# Interface mutations in a nanobody against a bacterial host attachment protein

A phenylalanine stands out on a strand of this bacterial host attachment protein, beside two aspartates and a helix carrying two glutamates. Together they form the site addressed by a 113-residue nanobody (VHH).

Target sequence: MQKKLGIWIDTKHAILVYLFGDDTQVKIFDSDIVTRERIDGEKKSASRFGKQFLNDEKHKEERHAHQVKEFLQLIVSEISDCDTIVVFGPSGMKIQLEKELKAQHELMNKPIAVETTDKMTENQTVAWVKQYFAGHS

Starting nanobody: EVQLVESGGGVVQPGGSLRLSCVASRIDVSEFAIAWYRQTPGNQRDWLATISSNDRIIYADSVKGRFTVSRDNAKNTVYLQMNSLRPEDTALYYCRDRQRGYWGQGTLVTVSS

Predicted complex (target, then binder):
Amino acid sequence: MQKKLGIWIDTKHAILVYLFGDDTQVKIFDSDIVTRERIDGEKKSASRFGKQFLNDEKHKEERHAHQVKEFLQLIVSEISDCDTIVVFGPSGMKIQLEKELKAQHELMNKPIAVETTDKMTENQTVAWVKQYFAGHS
Amino acid sequence: EVQLVESGGGVVQPGGSLRLSCVASRIDVSEFAIAWYRQTPGNQRDWLATISSNDRIIYADSVKGRFTVSRDNAKNTVYLQMNSLRPEDTALYYCRDRQRGYWGQGTLVTVSS
Repeated sequence: MQKKLGIWIDTKHAILVYLFGDDTQVKIFDSDIVTRERIDGEKKSASRFGKQFLNDEKHKEERHAHQVKEFLQLIVSEISDCDTIVVFGPSGMKIQLEKELKAQHELMNKPIAVETTDKMTENQTVAWVKQYFAGHS
Repeated sequence: EVQLVESGGGVVQPGGSLRLSCVASRIDVSEFAIAWYRQTPGNQRDWLATISSNDRIIYADSVKGRFTVSRDNAKNTVYLQMNSLRPEDTALYYCRDRQRGYWGQGTLVTVSS
């Protein structure tokens, strides 16, 4: 019995859809990644008071890197035994996750596909994964 | 409703140790990813470590080698063992269920000479 996994991911959350025969299991994880509002500089600067650290930009970069690392490692750590993986979504996060998956000892020799898709609901995501693997049977 | 309650915070000298506890209700900690965070005044919460539902443990580089996470399923508890504490570790420490997003109330750790 082949264990199949579809992972939809963007910067805000990931949806893991496991297919085991007729069974479907779904897990959803929200990221802590802060995107674009502060990087663009278009937000009000009301939070400049009371800064304790010498380099606010350096701490923002470190925090962002930790947020991305934490999110990708969380997803990888939650992957149970599976035979084939498809990673999909609208964001460049799917490429970063593919790299992390291929670096894992347990996954490096398993088929990992990457597909670009639009944003979709949880129900659409489950349906997409089922259709994807039915089309590759 | 999921509840997470942190405890074990206190005042400790630099170089000291503390063990924090995160007791969960309404979930089985063995089935969920539980993470530790900390927060200093005026800053966002910083991720420290996660124990996954598969017992894999991930640490932020800033605490690797000094902090360890463990889980006691019989007590439905996740621990954060903090060693070699430094003044910059002074913060409010939280645990969080990474799947449903619930936060604990926090426990204060103060490291002062």

All structures and binding outcomes are computational predictions, untested by experiment. Numbering runs sequentially along each chain and follows no antibody scheme. Mutations are always in the nanobody, and each trial is compared with the reference, the best design so far, which changes only where stated.

## Trial 1: S53G, R56K, R96M

In the starting nanobody, CDR2 residues Ser53 and Arg56 hydrogen-bond to target Glu78 and the Val76 and Ile79 backbone, respectively, while CDR3 Arg96 pairs with target Asp32. Per the model, binding after S53G, R56K and R96M moves sharply downward. No reliable pose emerges, so contacts cannot identify the cause.

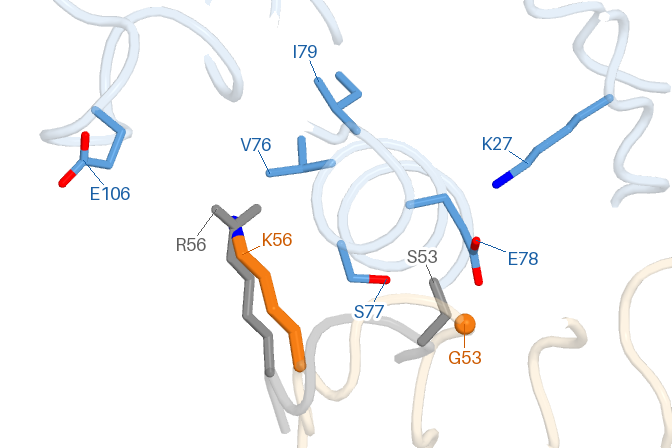
R56K and S53G near target Val76, Glu78 and Ile79, with old side chains gray, new ones orange and target residues blue. In every panel, a dashed line is a polar contact in that particular model; a bond that most other predictions lack is treated as absent in the text.

## Trial 2: S52N, Q99S

Binder Ser52 rests against target Ser77 and hydrogen-bonds to its backbone, while Gln99 lies on target Phe29. Engineered into the reference, S52N and Q99S greatly loosen predicted binding. Asn52 still bonds to Ser77, but neighboring Asn54 and Arg56 each lose a bond to the target backbone, and Ser99 only grazes Phe29. Either disturbance could be responsible.

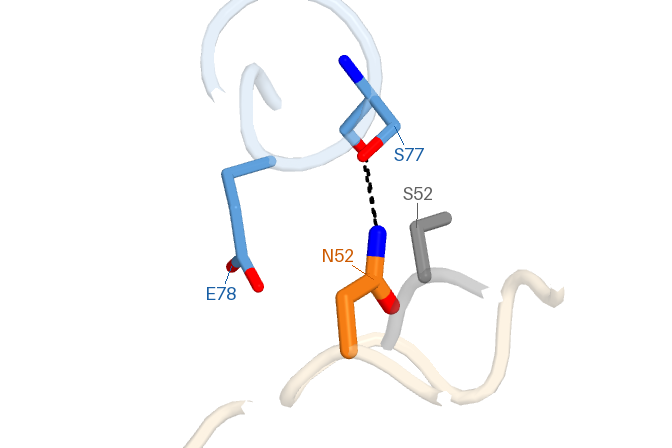
S52N beside target Ser77 and Glu78.

## Trial 3: S52I, Y59F

S52I removes the hydroxyl beside target Ser77, and Y59F alters a CDR2 residue without lasting target contact. The variant is predicted to bind far less strongly. Its placement is uncertain, although a branched side chain may crowd position 52.

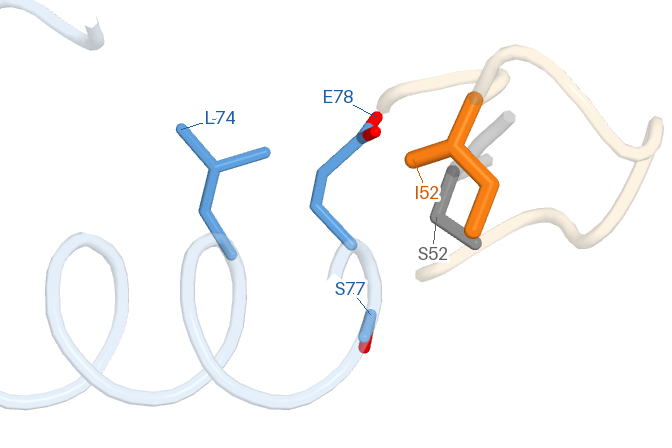
S52I near target Leu74, Ser77 and Glu78.

## Trial 4: S52D, Y59Q

The same positions change: Ser52, against target Ser77, and the noncontacting Tyr59. With S52D and Y59Q, modelled association deteriorates markedly. Asp52 hydrogen-bonds to Ser77 but brings negative charge close to target Glu78, suggesting repulsion.

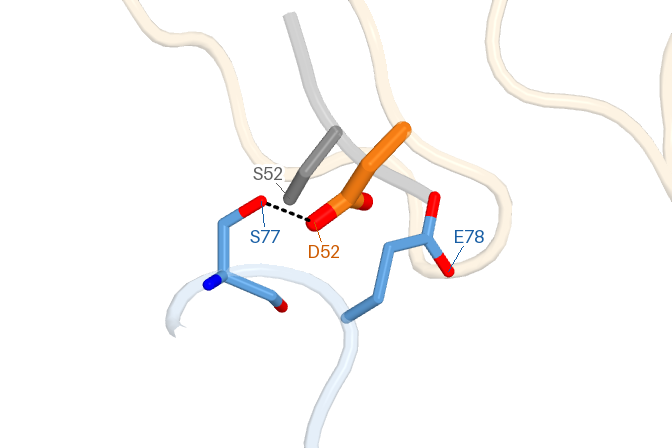
S52D beside target Ser77 and Glu78.

## Trial 5: A33K, R56K

CDR1 Ala33 brushes target Leu74 and Glu78, while Arg56 bonds to the target backbone at the helix end. Computed binding after A33K and R56K falls steeply. Lys33 gains a salt bridge to Glu78, but Lys56 switches to target Gln104 and binder Ser52 loses its hold on Ser77. The new charge pair apparently cannot replace this anchoring.

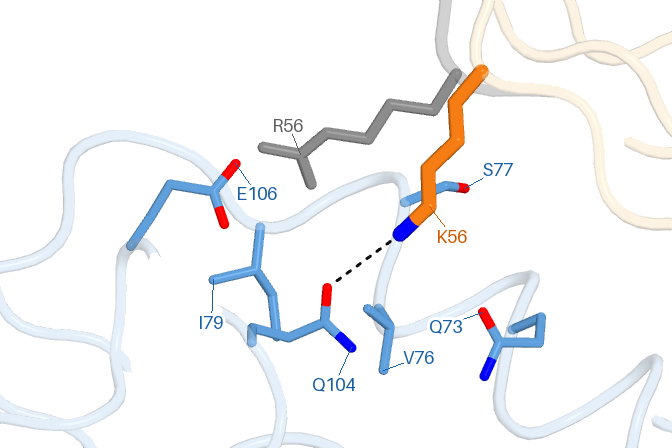
R56K among target Val76, Ser77, Ile79 and Gln104.

## Trial 6: S52F, R98P

Ser52 contacts target Ser77, while CDR3 Arg98 engages the target's Asp30 backbone, Glu70 and Leu74. Introducing S52F and R98P is predicted to loosen binding severely. No dependable pose results. Phenylalanine may be too bulky, and proline lacks both arginine's charge and a backbone hydrogen-bond donor.

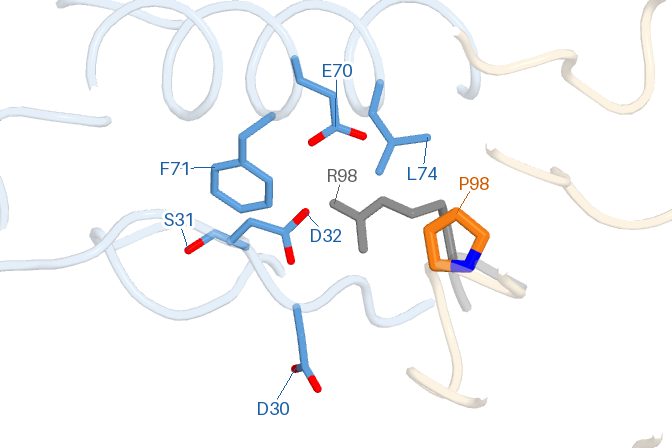
R98P, laid onto the earlier design's pose, near target Asp30, Asp32, Glu70 and Leu74.

## Trial 7: S53T, Q99N

Ser53 hydrogen-bonds to target Glu78, and Gln99 rests on target Phe29. The S53T and Q99N variant probably binds more strongly, according to the model, and becomes the reference. Thr53 keeps the Glu78 bonds, adds packing there and bonds to target Lys27. Asn99 retains Phe29 and bonds to the target's Ile28 backbone, while binder Arg98 gains a backbone-to-backbone bond with target Asp30. Both conservative mutations plausibly refine the fit along the strand.

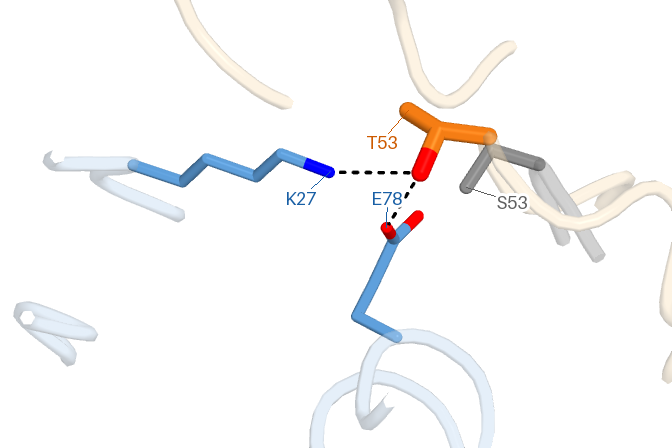
S53T with target Lys27 and Glu78.

## Trial 8: T50S, R98H

Thr50 lightly touches target Glu70 and Leu74, and Arg98 now forms salt bridges with both target Asp32 and Glu70. With T50S and R98H, predicted association deteriorates greatly. Ser50 only skims Leu74. His98 keeps the backbone pairing and Leu74 contact but neither salt bridge, and binder Arg96 also releases Asp32. Lost charge pairing is the likely cause.

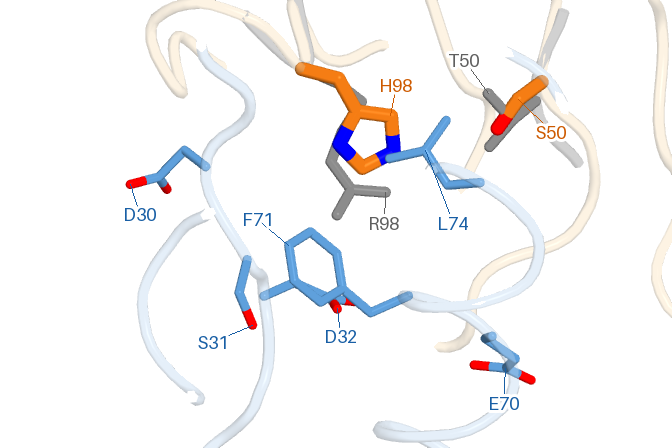
R98H and T50S near target Asp32, Glu70 and Leu74.

## Trial 9: I58L, R96H, R98H

Ile58 lies against target Gln73 and Ser77. Both arginines pair with target Asp32, and Arg98 also with Glu70. Per the model, binding after I58L, R96H and R98H drops sharply. Leu58 adds contact with target Leu74, and both histidines hydrogen-bond to target Asp30. Being mostly neutral, they probably serve this acidic patch poorly.

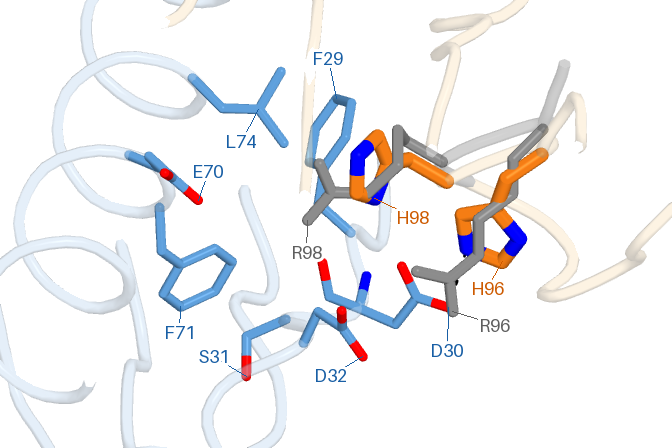
R98H and R96H near target Asp30, Asp32 and Glu70.

## Trial 10: E31I, N54L, I57A

Asn54 hydrogen-bonds to the target backbone at Ser77 and Glu78, whereas binder Glu31 and Ile57 make no persistent contact. Together, E31I, N54L and I57A tighten predicted binding and are carried forward. Leu54 nestles against target Glu78, Ile79 and Ser80, while Ile31 and Ala57 stay off the interface. Packing at the helix end may outweigh the lost bonds, although its contribution is not isolated.

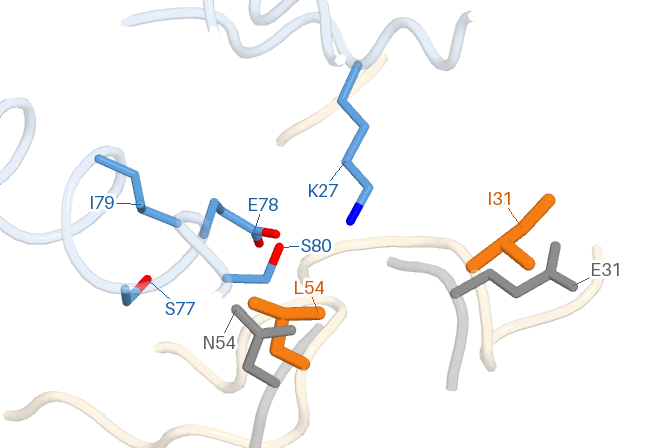
N54L and E31I with target Ser77, Glu78, Ile79 and Ser80.

## Trial 11: A33L, N99H

In this reference, Ala33 and Asn99 both touch target Phe29, and Asn99 bonds to the target's Ile28 backbone. The A33L and N99H variant is expected to bind less strongly. Both replacements still reach Phe29, but the pose shifts, breaking bonds to target Ile28 and Lys27 and the backbone pairing with Asp30. Larger side chains may push the nanobody off the strand.

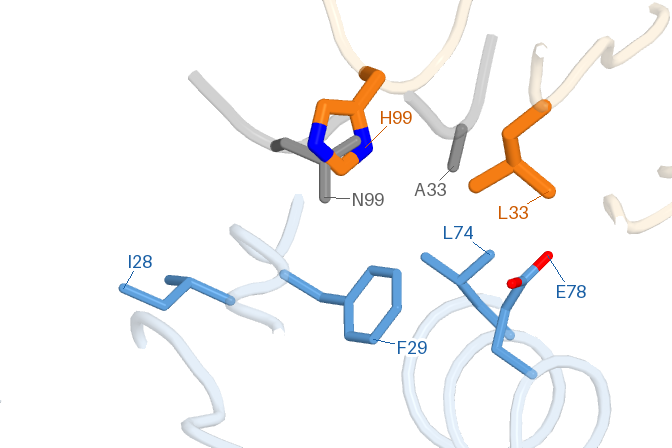
A33L and N99H around target Ile28, Phe29 and Leu74.

## Trial 12: T53I, R96G

Thr53 bonds to target Lys27 and Glu78, and Arg96 pairs with target Asp32. With T53I and R96G, computed association deteriorates severely. The model settles on no convincing pose, but removing both a bonding hydroxyl and a paired charge is a plausible explanation.

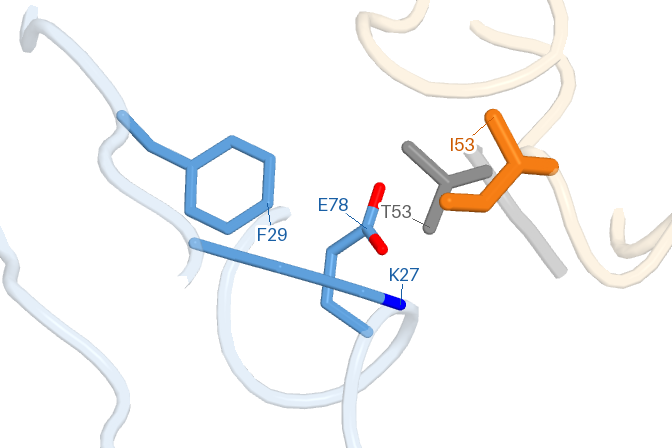
T53I, laid onto the earlier design's pose, near target Lys27, Phe29 and Glu78.

## Trial 13: F32L, I58L

Binder Phe32, in CDR1, has no stable target contact, and Ile58 now leans only on target Gln73. Modelled binding after F32L and I58L moves upward, and the variant becomes the reference. Leu58 reaches both Gln73 and Ser77, so its shape may suit the helix better. Leu32 remains out of contact, though an indirect effect is possible.

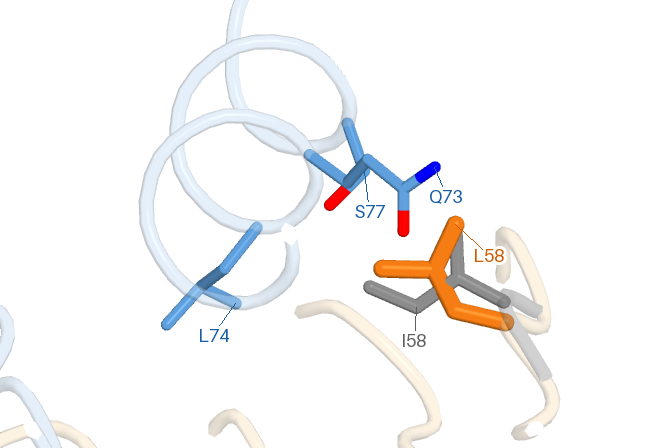
I58L near target Gln73, Leu74 and Ser77.

## Trial 14: T53N, R98Y

Thr53 links target Lys27 and Glu78, while Arg98 bridges target Asp32 and Glu70. Engineered into the reference, T53N and R98Y greatly loosen predicted binding. Asn53 keeps Lys27 but loses its side-chain grip on Glu78. Tyr98 forms no salt bridges, and binder Tyr37 and Arg96 both leave Asp32. Losses at either site may contribute.

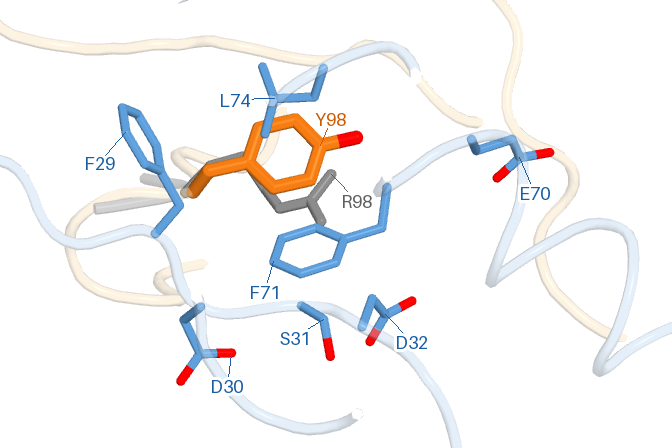
R98Y near target Asp30, Asp32, Glu70 and Leu74.

## Trial 15: S52A, L54S, R98M

Ser52 bonds to target Ser77, Leu54 covers target Glu78 and Ser80, and Arg98 pairs with target Asp32 and Glu70. The S52A, L54S and R98M variant is predicted to bind less strongly. Ala52 loses the Ser77 backbone bond, while Ser54 gains one in place of packing. Met98 retains target Leu74 without the salt bridges, suggesting that nonpolar contact does only part of arginine's job.

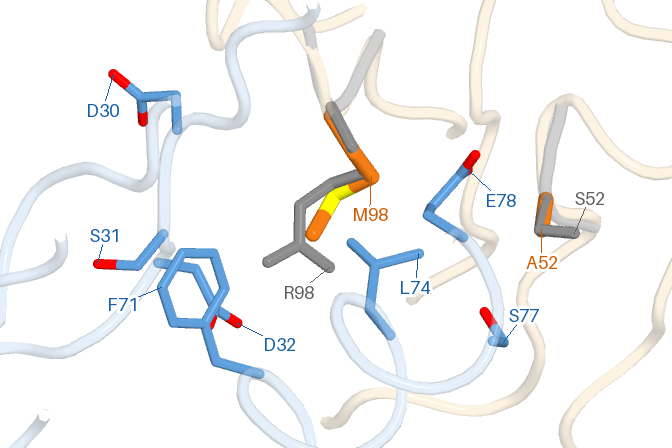
R98M and S52A with target Asp32, Leu74, Ser77 and Glu78.

## Trial 16: T53H, R98Y

The mutations again replace Thr53, at target Lys27 and Glu78, and Arg98, at target Asp32 and Glu70. With T53H and R98Y, modelled association seems to deteriorate. His53 touches both of its target partners but bonds only to Glu78, and the Asp32 and Glu70 salt bridges disappear, probably at a cost. The decline is smaller than in trial 14, suggesting that His53 is better tolerated than Asn53 alongside Tyr98.

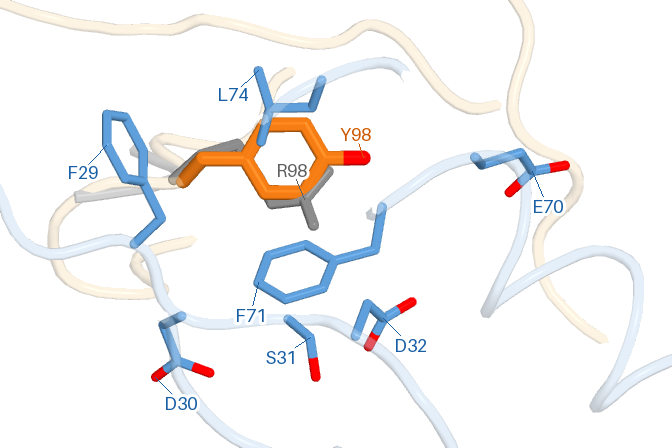
R98Y among target Phe29, Asp32, Glu70 and Leu74.

## Trial 17: L58F, R96N, R100N

Leu58 sits on target Gln73 and Ser77, Arg96 pairs with target Asp32, and Arg100 grazes target Asp30. Per the model, binding after L58F, R96N and R100N moves far downward. The pose shifts, Phe58 keeps only Ser77, neither asparagine holds the target, and binder Arg98 loses both salt bridges. Added bulk and reduced positive charge could each be responsible.

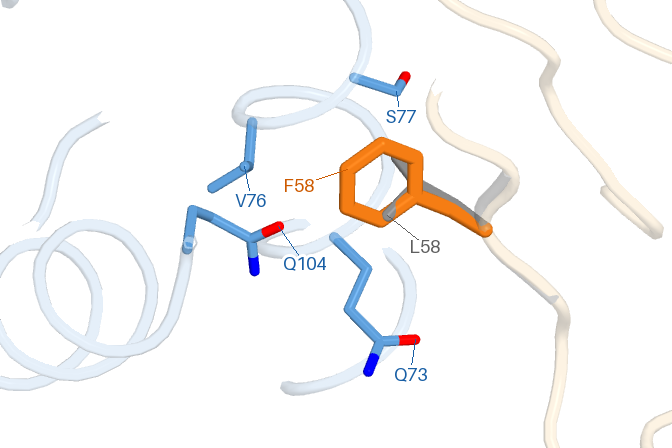
L58F near target Gln73 and Ser77, with the old binder laid onto the new pose.

## The final design and what the predictions favor

The best design comes from trial 13 and carries E31I, F32L, S53T, N54L, I57A, I58L and Q99N. Its interface is confidently modelled, and its predicted binding is far better than that of the starting nanobody.

Final sequence: EVQLVESGGGVVQPGGSLRLSCVASRIDVSILAIAWYRQTPGNQRDWLATISTLDRALYADSVKGRFTVSRDNAKNTVYLQMNSLRPEDTALYYCRDRNRGYWGQGTLVTVSS

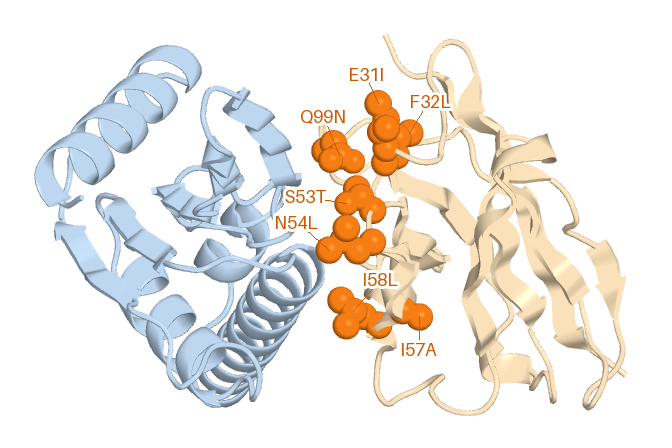
The final complex, with the target pale blue, the binder pale orange and side chains that differ from the start as orange spheres.

Because mutations come in groups, preferences at single positions are inferences. In CDR3, the predictions favor Arg96 and Arg98 facing target Asp32, with Arg98 also reaching Glu70, and every variant replacing either fares worse. A compact, polar Asn99 suits the target strand at Ile28 and Phe29, with a small CDR1 Ala33 alongside.

In CDR2, they favor a small hydroxyl side chain at 52, threonine at 53 for target Lys27 and Glu78, arginine at 56 for the backbone at the helix end, and leucines at 54 and 58 for packing. Framework Tyr37, Asp46 and Trp47 engage target Asp32, Arg63 and Glu70, respectively, but remain untested by mutation.

The predictions argue against bulk or negative charge at binder position 52, larger side chains around target Phe29, and removing the arginines that face the acidic patch.